# Fitting a minibinder to the helix and strand edge of an ACT domain

A site that mixes hydrocarbon with charge sets a binder two tasks: covering the nonpolar surface, and leaving the polar groups with either a partner or access to water. This site, on an ACT domain-containing protein from Planctomycetota, posed both. A helix bearing alanines, lysine and acidic residues lay beside strands rich in hydrophobic side chains.

Target sequence: MFTPATQFSIFLINKPAILAKVCESLADKKVNLRAITLMDSVEHGVFRIVPEDAEKCREVLKKLDLPMTESEVLSAEMPNRPGALADLCTILNHERISIKYAYVTSGAGGGRTIGIFKVNDAKKALKIKPAGKSKGRREKQIARKSRAIRGK

Starting minibinder, 67 residues: SDEQRREFDRLAEQIREEAAKTGDPEIIRAVQSALAKLAENIDENIAIYIPILQLLLRLIIERNRQQ

Co-folded model of the target and the binder:
Amino acid sequence: MFTPATQFSIFLINKPAILAKVCESLADKKVNLRAITLMDSVEHGVFRIVPEDAEKCREVLKKLDLPMTESEVLSAEMPNRPGALADLCTILNHERISIKYAYVTSGAGGGRTIGIFKVNDAKKALKIKPAGKSKGRREKQIARKSRAIRGK
Amino acid sequence: SDEQRREFDRLAEQIREEAAKTGDPEIIRAVQSALAKLAENIDENIAIYIPILQLLLRLIIERNRQQ
């Protein structure tokens, strides 16, 4: 369902040379990115990235001495279809978890989309269990429920 | 993939052209250095960087329109 991830928010004010230097540094150190977005306004842009390896990314970005922040976000893989993002938002809303913002990017496999969610209660969101599963998983779920009585 | 590498090459050419139009040595040098490093180091993961390059191109074009 949801997994935790570190997002880096870099405050760019439409400065192409700075974005180019960020790209160069990430490529030079082979920092793999899971998600990226630009959230812009007329006068300001916030470049947000979610790396696969947060510690590696942090070290690279610190050397650039740019104004930035780190945030805990939720990552979710979802089908690349209309309504997939809305479905995940509905799950969070049903659990009374507020979404400050969300964005999507294409996953590496091409058939899946990565959703990134900044929420007010990430710990609660991470405890959300998937609703039932496919038919094959139902058999495993029944077996786990038999053993899961131990966890209650 | 080969298709994503071709898209990278196309974007890189466009970015170089637009950077040259800025007349700004800092932009021109930063773009050239970044594109060279990307070409050397991201063959397997180039798909992730294509959206960043599209953003970079858009920012440079906007800079040129304001001149």

All structures and changes in binding described here were computed, and none was checked by experiment.

In the starting model, the binder's second helix lay along the target helix from Ala17 to Asp28. Its third helix covered target Pro16 and Leu19 and reached across to target Leu33, Ile36, Leu38 and Phe47. Each candidate was compared with the parent sequence, meaning the best design up to that point.

## Ala34Leu + Asn41Gln

In this binder, Ala34Leu + Asn41Gln was predicted to boost binding. In the second helix, binder Leu34 kept alanine's contacts with target Ala20 and Glu24 and added Cys23. In the following loop, binder Gln41 hydrogen-bonded to the backbone of target Ala27, whereas asparagine had bonded to target Lys30. Fuller packing or longer polar reach could have helped, but the two were not separated. Both mutations were carried forward.

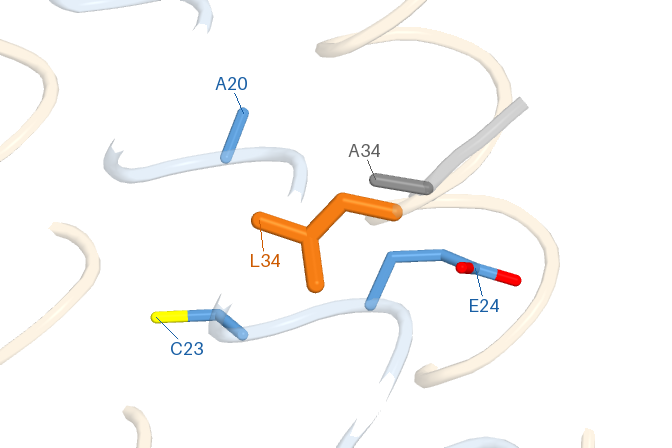
Ala34Leu is shown with the old side chain in gray, the new one in orange, and target Ala20, Cys23 and Glu24 in blue. Only one of the repeated predictions is pictured each time, with dashes for its possible hydrogen bonds; a bond that most other predictions lack is treated as absent in the text.

## Leu56Tyr

Once Leu56Tyr was in the sequence, computed affinity was far lower. This third-helix position still lay against target Pro16 and Leu19, and tyrosine added a hydrogen bond to the Pro16 backbone. Binder Ala30, however, lost touch with target Lys21. The ring may have been too bulky for a space that suited leucine.

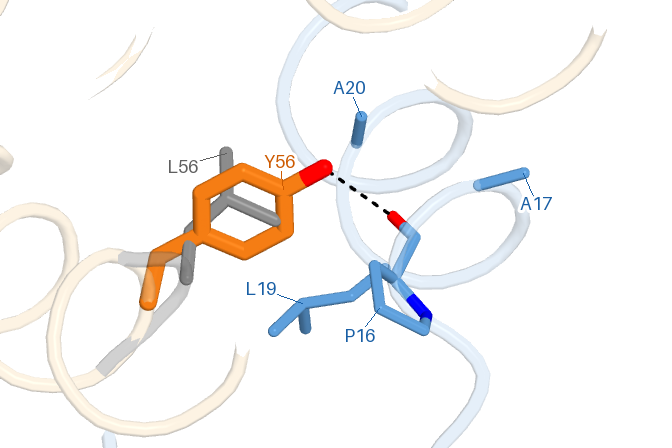
Leu56Tyr is shown beside target Pro16, Ala17, Leu19 and Ala20.

## Glu26Lys

The Glu26Lys variant was dropped, with much worse predicted binding. Binder Glu26, in the second helix, had rested on target Ala17 and formed a salt bridge with target Lys21. Lysine only grazed Ala17, the binder shifted, and its Tyr49 came away from target Cys23 and Leu33. Replacing a charge pair with two positive groups probably unsettled the fit.

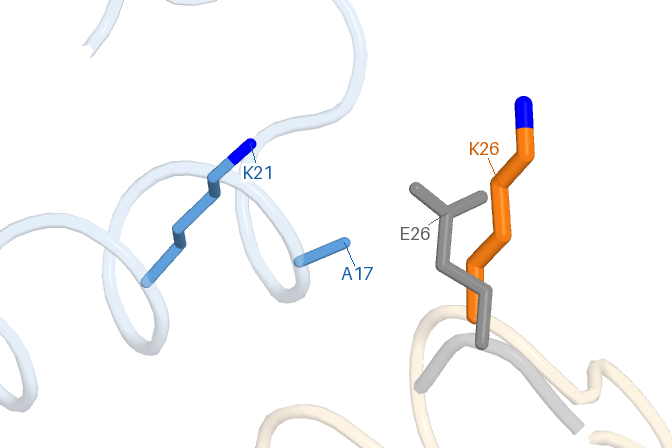
Glu26Lys is shown with target Ala17 and Lys21.

## Ile27Val + Lys37Glu

With Ile27Val + Lys37Glu, binding was expected to be severely compromised. In the parent sequence, binder Ile27 touched target Pro16 and Ala17, while binder Lys37 lay across target Glu24 and paired with Asp28. The candidate could not be placed reliably, so its contacts were unknown. Repulsion between acids was a plausible cause, although the shorter valine could also have contributed.

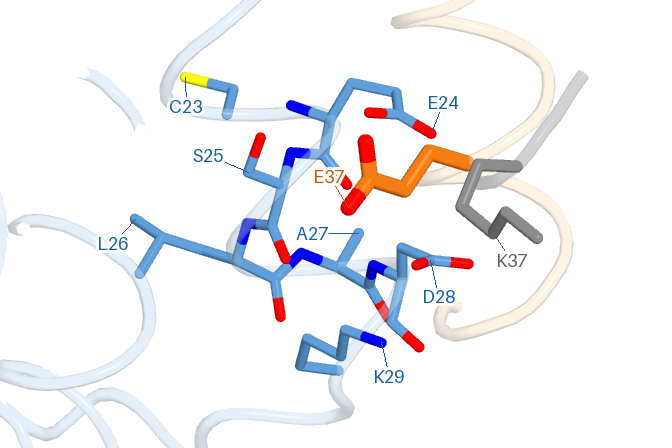
Lys37Glu is shown with the variant laid onto the earlier pose, near target Glu24, Ala27 and Asp28.

## Glu26Asp

The verdict on Glu26Asp was poorer predicted binding. Aspartate kept the negative charge but was one methylene shorter. It lost the salt bridge to target Lys21 and scarcely reached Ala17, while binder Gln41 lost its bond to target Ala27. Together with the lysine result, this suggested that both charge and reach mattered here.

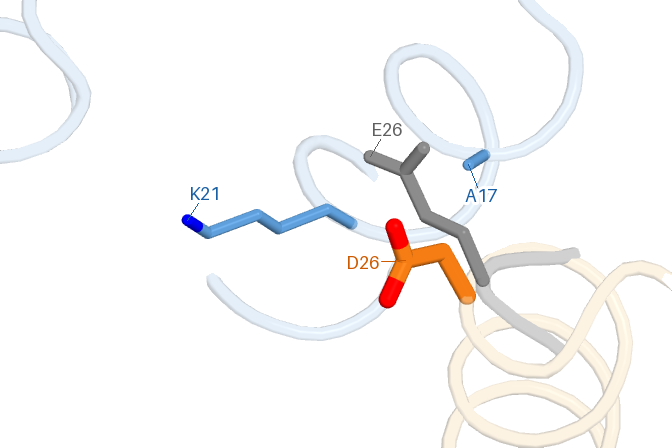
Glu26Asp is shown beside target Ala17 and Lys21.

## Leu56Phe

The binder bearing Leu56Phe fell far below the parent sequence in predicted binding. Phenylalanine kept the contacts with target Pro16 and Leu19 and added Ala20, but binder Ala30 again parted from target Lys21. Since both aromatic residues fared badly, ring size or shape was a likelier problem than tyrosine's hydroxyl. Touching more residues need not mean fitting better.

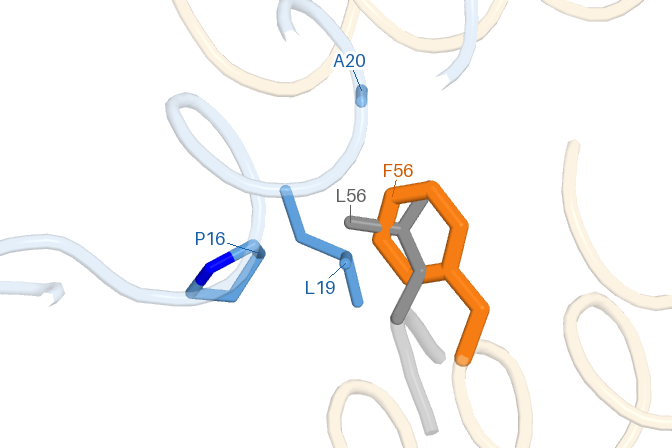
Leu56Phe is shown with target Pro16, Leu19 and Ala20.

## Ser33Lys + Gln41Asn

In this binder, Ser33Lys + Gln41Asn left modelled binding about the same. Binder Ser33, in the second helix, had sat against target Glu24, which lysine only brushed. Binder Asn41 gave up the backbone bond to target Ala27 and hardly met target Lys30. That bond may have been dispensable, or the two mutations may have offset each other. Neither was kept.

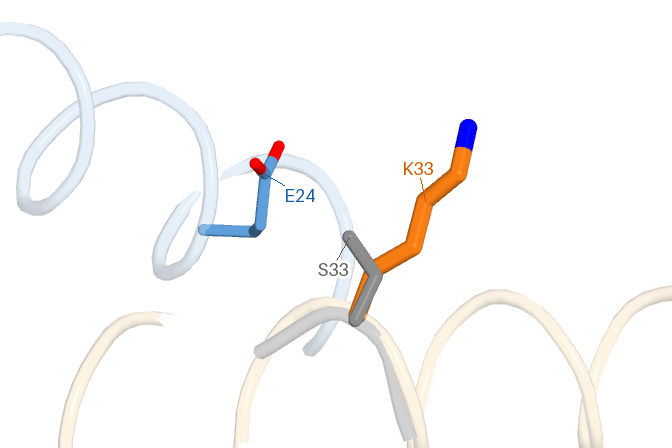
Ser33Lys is shown beside target Glu24.

## Asn45Gln

Once Asn45Gln was in place, predicted affinity was higher. Early in the third helix, binder Asn45 had only skimmed target Asn32. Glutamine settled against that residue and hydrogen-bonded to the backbone of target Leu33, presumably because the extra methylene brought its amide within reach. Binder Glu40 also gained a salt bridge with target Lys30, and binder Gln41 gained packing against target Ala27, although binder Ala30 left target Lys21. This candidate became the parent sequence.

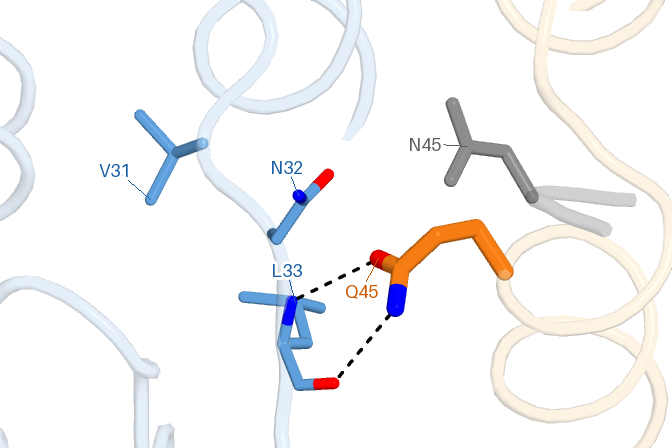
Asn45Gln is shown with target Val31, Asn32 and Leu33.

## Ala47Val

The Ala47Val variant was set aside, as it was predicted to bind worse. Binder Ala47, in the third helix, had just reached target Ser106, and valine found no consistent partner. The bridge from binder Glu40 to target Lys30 also disappeared. The local contacts explained little, though β-branched valine generally suits helices less well than alanine.

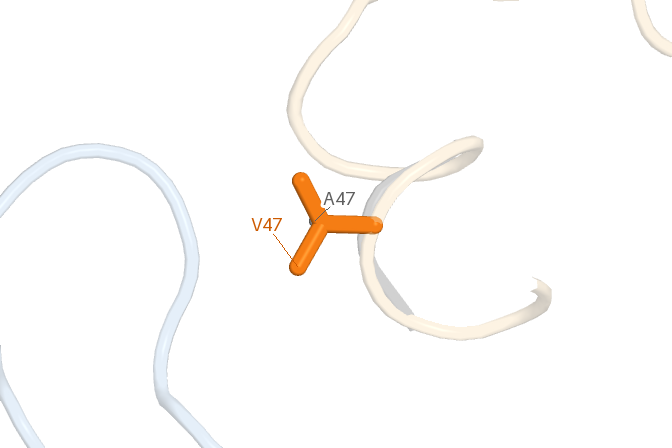
Ala47Val is shown with no target residue close enough to be drawn.

## Lys37Asp

With Lys37Asp, binding was expected to be badly compromised. Binder Lys37 had stretched over target Glu24 and Ala27 to pair with Asp28. The mutant adopted a different pose, in which Asp37 hydrogen-bonded to target Ser9 and Tyr101 and paired with target Arg48. These contacts were best read as a sign that the original site no longer suited the binder, probably because acid would have faced acid.

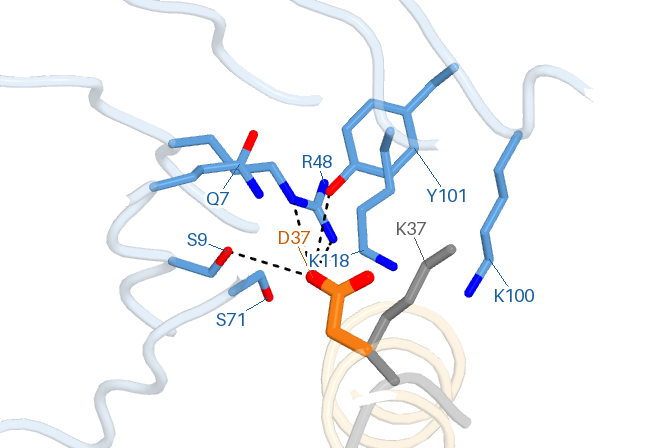
Lys37Asp is shown with the old binder laid onto the new pose, near target Ser9, Arg48 and Tyr101.

## Ser33Arg

For Ser33Arg, the prediction was poorer binding. Arginine still lay against target Glu24 but lost serine's hydrogen bond to it and formed no salt bridge in exchange. Binder Glu40 also lost its pairing with target Lys30. As with lysine earlier, placing a positive residue here did not produce a charge pair, perhaps because the geometry suited a short side chain.

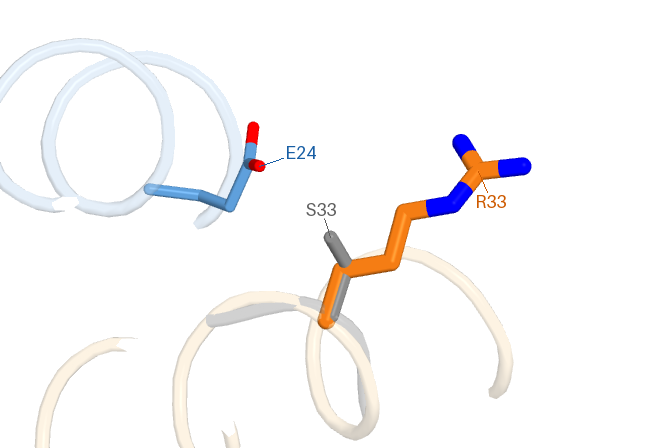
Ser33Arg is shown with target Glu24.

## Tyr49Glu

The binder bearing Tyr49Glu greatly underperformed the parent sequence in computed binding. From the third helix, binder Tyr49 had covered target Cys23 and Leu33, whereas glutamate made no lasting contact. Binder Ile52 gained target Cys23 but lost Thr37 and Phe47. A carboxylate is costly to remove from water, which probably made it a poor cover for this nonpolar patch.

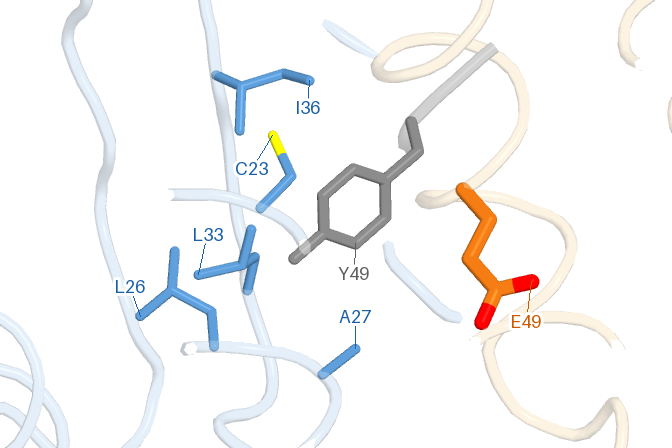
Tyr49Glu is shown among target Cys23, Leu26, Ala27, Leu33 and Ile36.

## Ile48Thr

In this binder, Ile48Thr sharply reduced predicted binding. Binder Ile48, also in the third helix, had nestled against target Leu33 and Ile36. Threonine made only glancing contact with target Asn32 and Leu33, and binder Glu40 and Gln41 each lost an interaction. Both side chains are β-branched, so reduced size and added polarity were the likely causes.

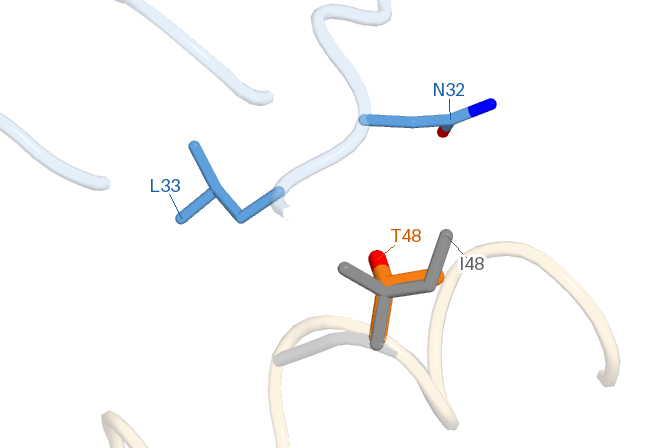
Ile48Thr is shown with the old binder laid onto the new pose, beside target Asn32 and Leu33.

## Gln45Leu

Once Gln45Leu was introduced, modelled affinity was lower. Leucine leaned on target Lys30 instead of Asn32, and its side chain could not hydrogen-bond to the backbone of target Leu33. Binder Glu40 and Gln41 lost their polar links too, while binder Glu26 gained one to target Asn14. Compared with both asparagine and leucine, glutamine seemed to offer a useful combination of length and polarity.

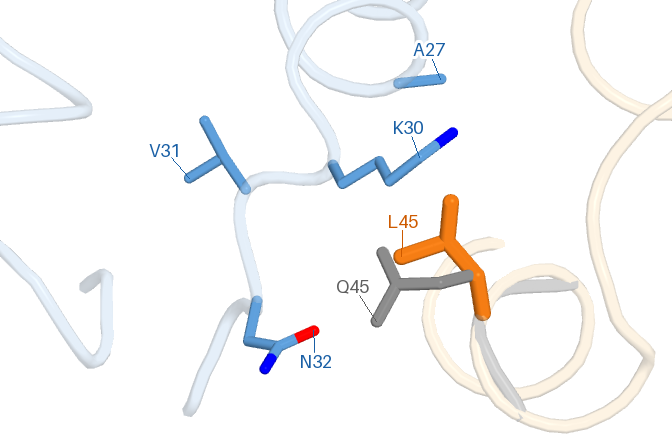
Gln45Leu is shown with the old binder laid onto the new pose, near target Ala27, Lys30, Val31 and Asn32.

## Ala30Leu + Pro51Met

The Ala30Leu + Pro51Met variant brought no clear gain or loss in predicted binding. Binder Ala30 had grazed target Ala17 and Ala20, whereas leucine rested on Ala17 and Lys21. In the third helix, binder Met51 traded proline's contact with target Ser106 for Ile36 and Thr105. Losses elsewhere, including the bridge from binder Glu40 to target Lys30, may have cancelled the gains. The parent sequence stayed as it was.

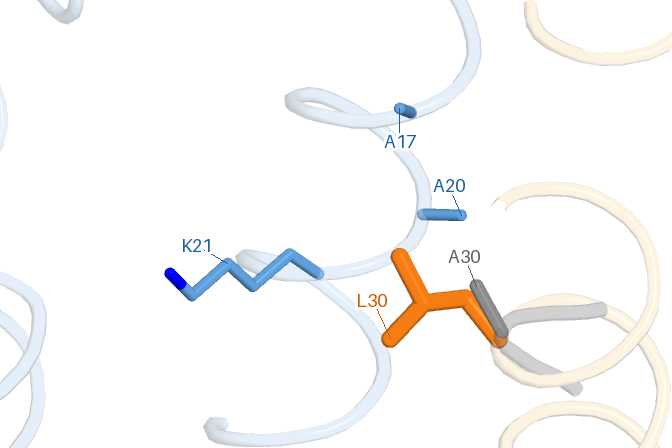
Ala30Leu is shown with target Ala17, Ala20 and Lys21.

## Lys37Arg + Ile52Leu

With Lys37Arg + Ile52Leu, binding was expected to be much weaker. Binder Arg37 formed salt bridges with both target Glu24 and Asp28 but lost lysine's contact with Ala27. In the third helix, binder Leu52 kept target Leu19, Ile36 and Phe47 while exchanging Thr37 for Cys23. These modest changes did not explain so large a drop, and neither mutation could be blamed alone.

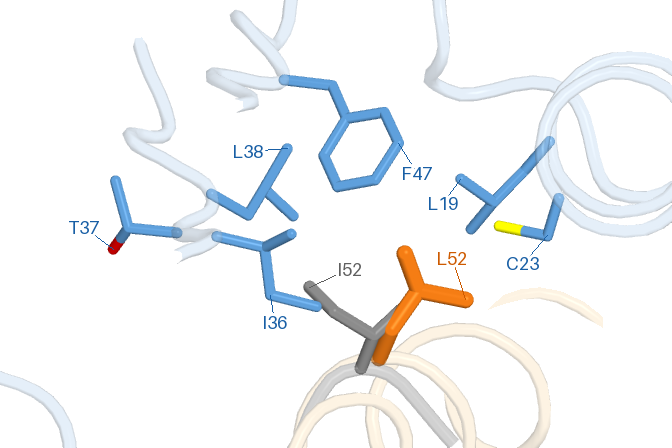
Ile52Leu is shown among target Leu19, Cys23, Ile36, Thr37, Leu38 and Phe47.

## Ala30Val

The verdict on Ala30Val was essentially unchanged predicted binding. Valine met target Ala20, Lys21 and Glu24, where alanine had made only faint contacts with that helix. Meanwhile, binder Glu26 and Ile27 lost target Ala17 and Pro16, respectively. As with leucine, added bulk here seemed to redistribute contacts without benefit, and the mutation was not retained.

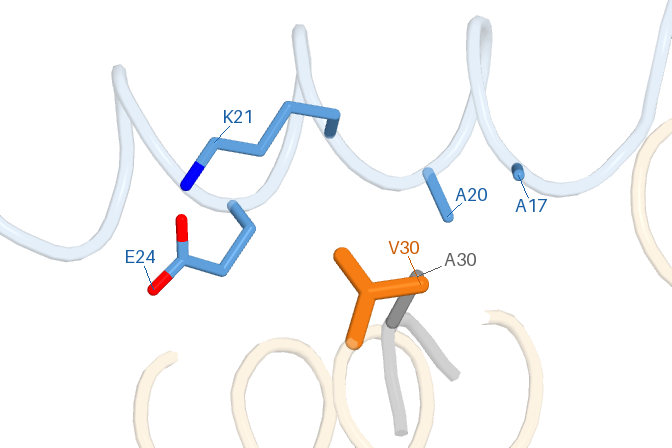
Ala30Val is shown beside target Ala17, Ala20, Lys21 and Glu24.

## Leu59Thr

The binder bearing Leu59Thr trailed the parent sequence in predicted binding. Late in the third helix, binder Leu59 had lightly touched target Asn14, Pro16 and Leu19, while threonine sat against Pro16 alone. The contacts gave no clear explanation, though threonine's smaller nonpolar surface or weaker helix preference may have mattered.

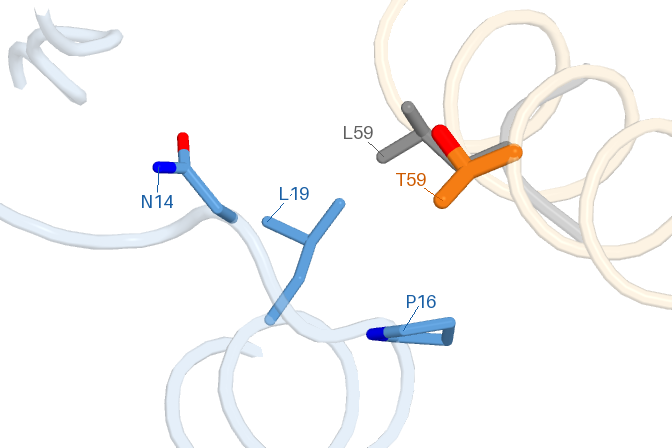
Leu59Thr is shown with target Asn14, Pro16 and Leu19.

## Ala34Leu + Asn41Gln + Asn45Gln

The best design overall carried Ala34Leu + Asn41Gln + Asn45Gln. It was predicted to bind far better than the starting minibinder, and its interface was modelled with confidence.

Final sequence: SDEQRREFDRLAEQIREEAAKTGDPEIIRAVQSLLAKLAEQIDEQIAIYIPILQLLLRLIIERNRQQ

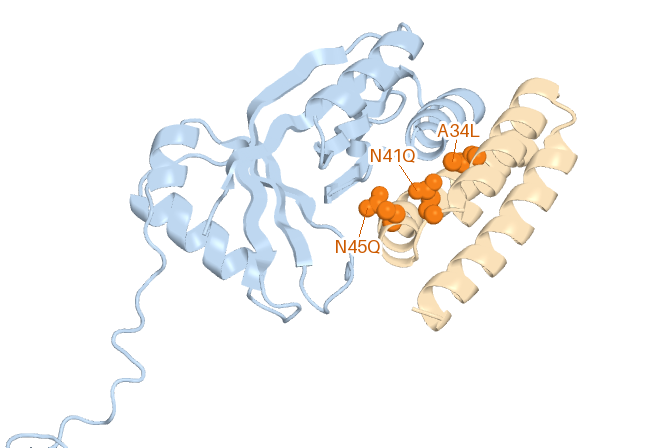
The whole final complex is shown with the target in pale blue, the binder in pale orange, and the side chains that differ from the start as orange spheres.

## What this target wanted from a binder

The predictions favored a closely fitted hydrophobic face on the binder's third helix. Binder Ile48 and Tyr49 covered the patch formed by target Cys23, Leu33 and Ile36, and neither tolerated the more polar replacement tried. Binder Leu56 suited target Pro16 and Leu19 far better than either aromatic residue. Binder Ile52 and, from the second helix, Leu34 extended this packing, though neither was tested alone.

Around that face, the predictions favored complementary charge and sufficient reach. These came from binder Lys37 opposite target Glu24 and Asp28, and from glutamate at binder position 26, although its salt bridge to target Lys21 was not seen in the final model. Glutamines at binder positions 41 and 45 reached the target backbone, with clearer evidence of benefit at 45, and serine was preferred to arginine at binder position 33.

The binder changes to avoid, on these predictions, were an acid at 37, lysine or aspartate at 26, small polar or charged residues at 48 and 49, rings at 56, valine at 47, threonine at 59, and the Lys37Arg + Ile52Leu pair. Extra bulk at 30 was tolerated but brought no predicted gain.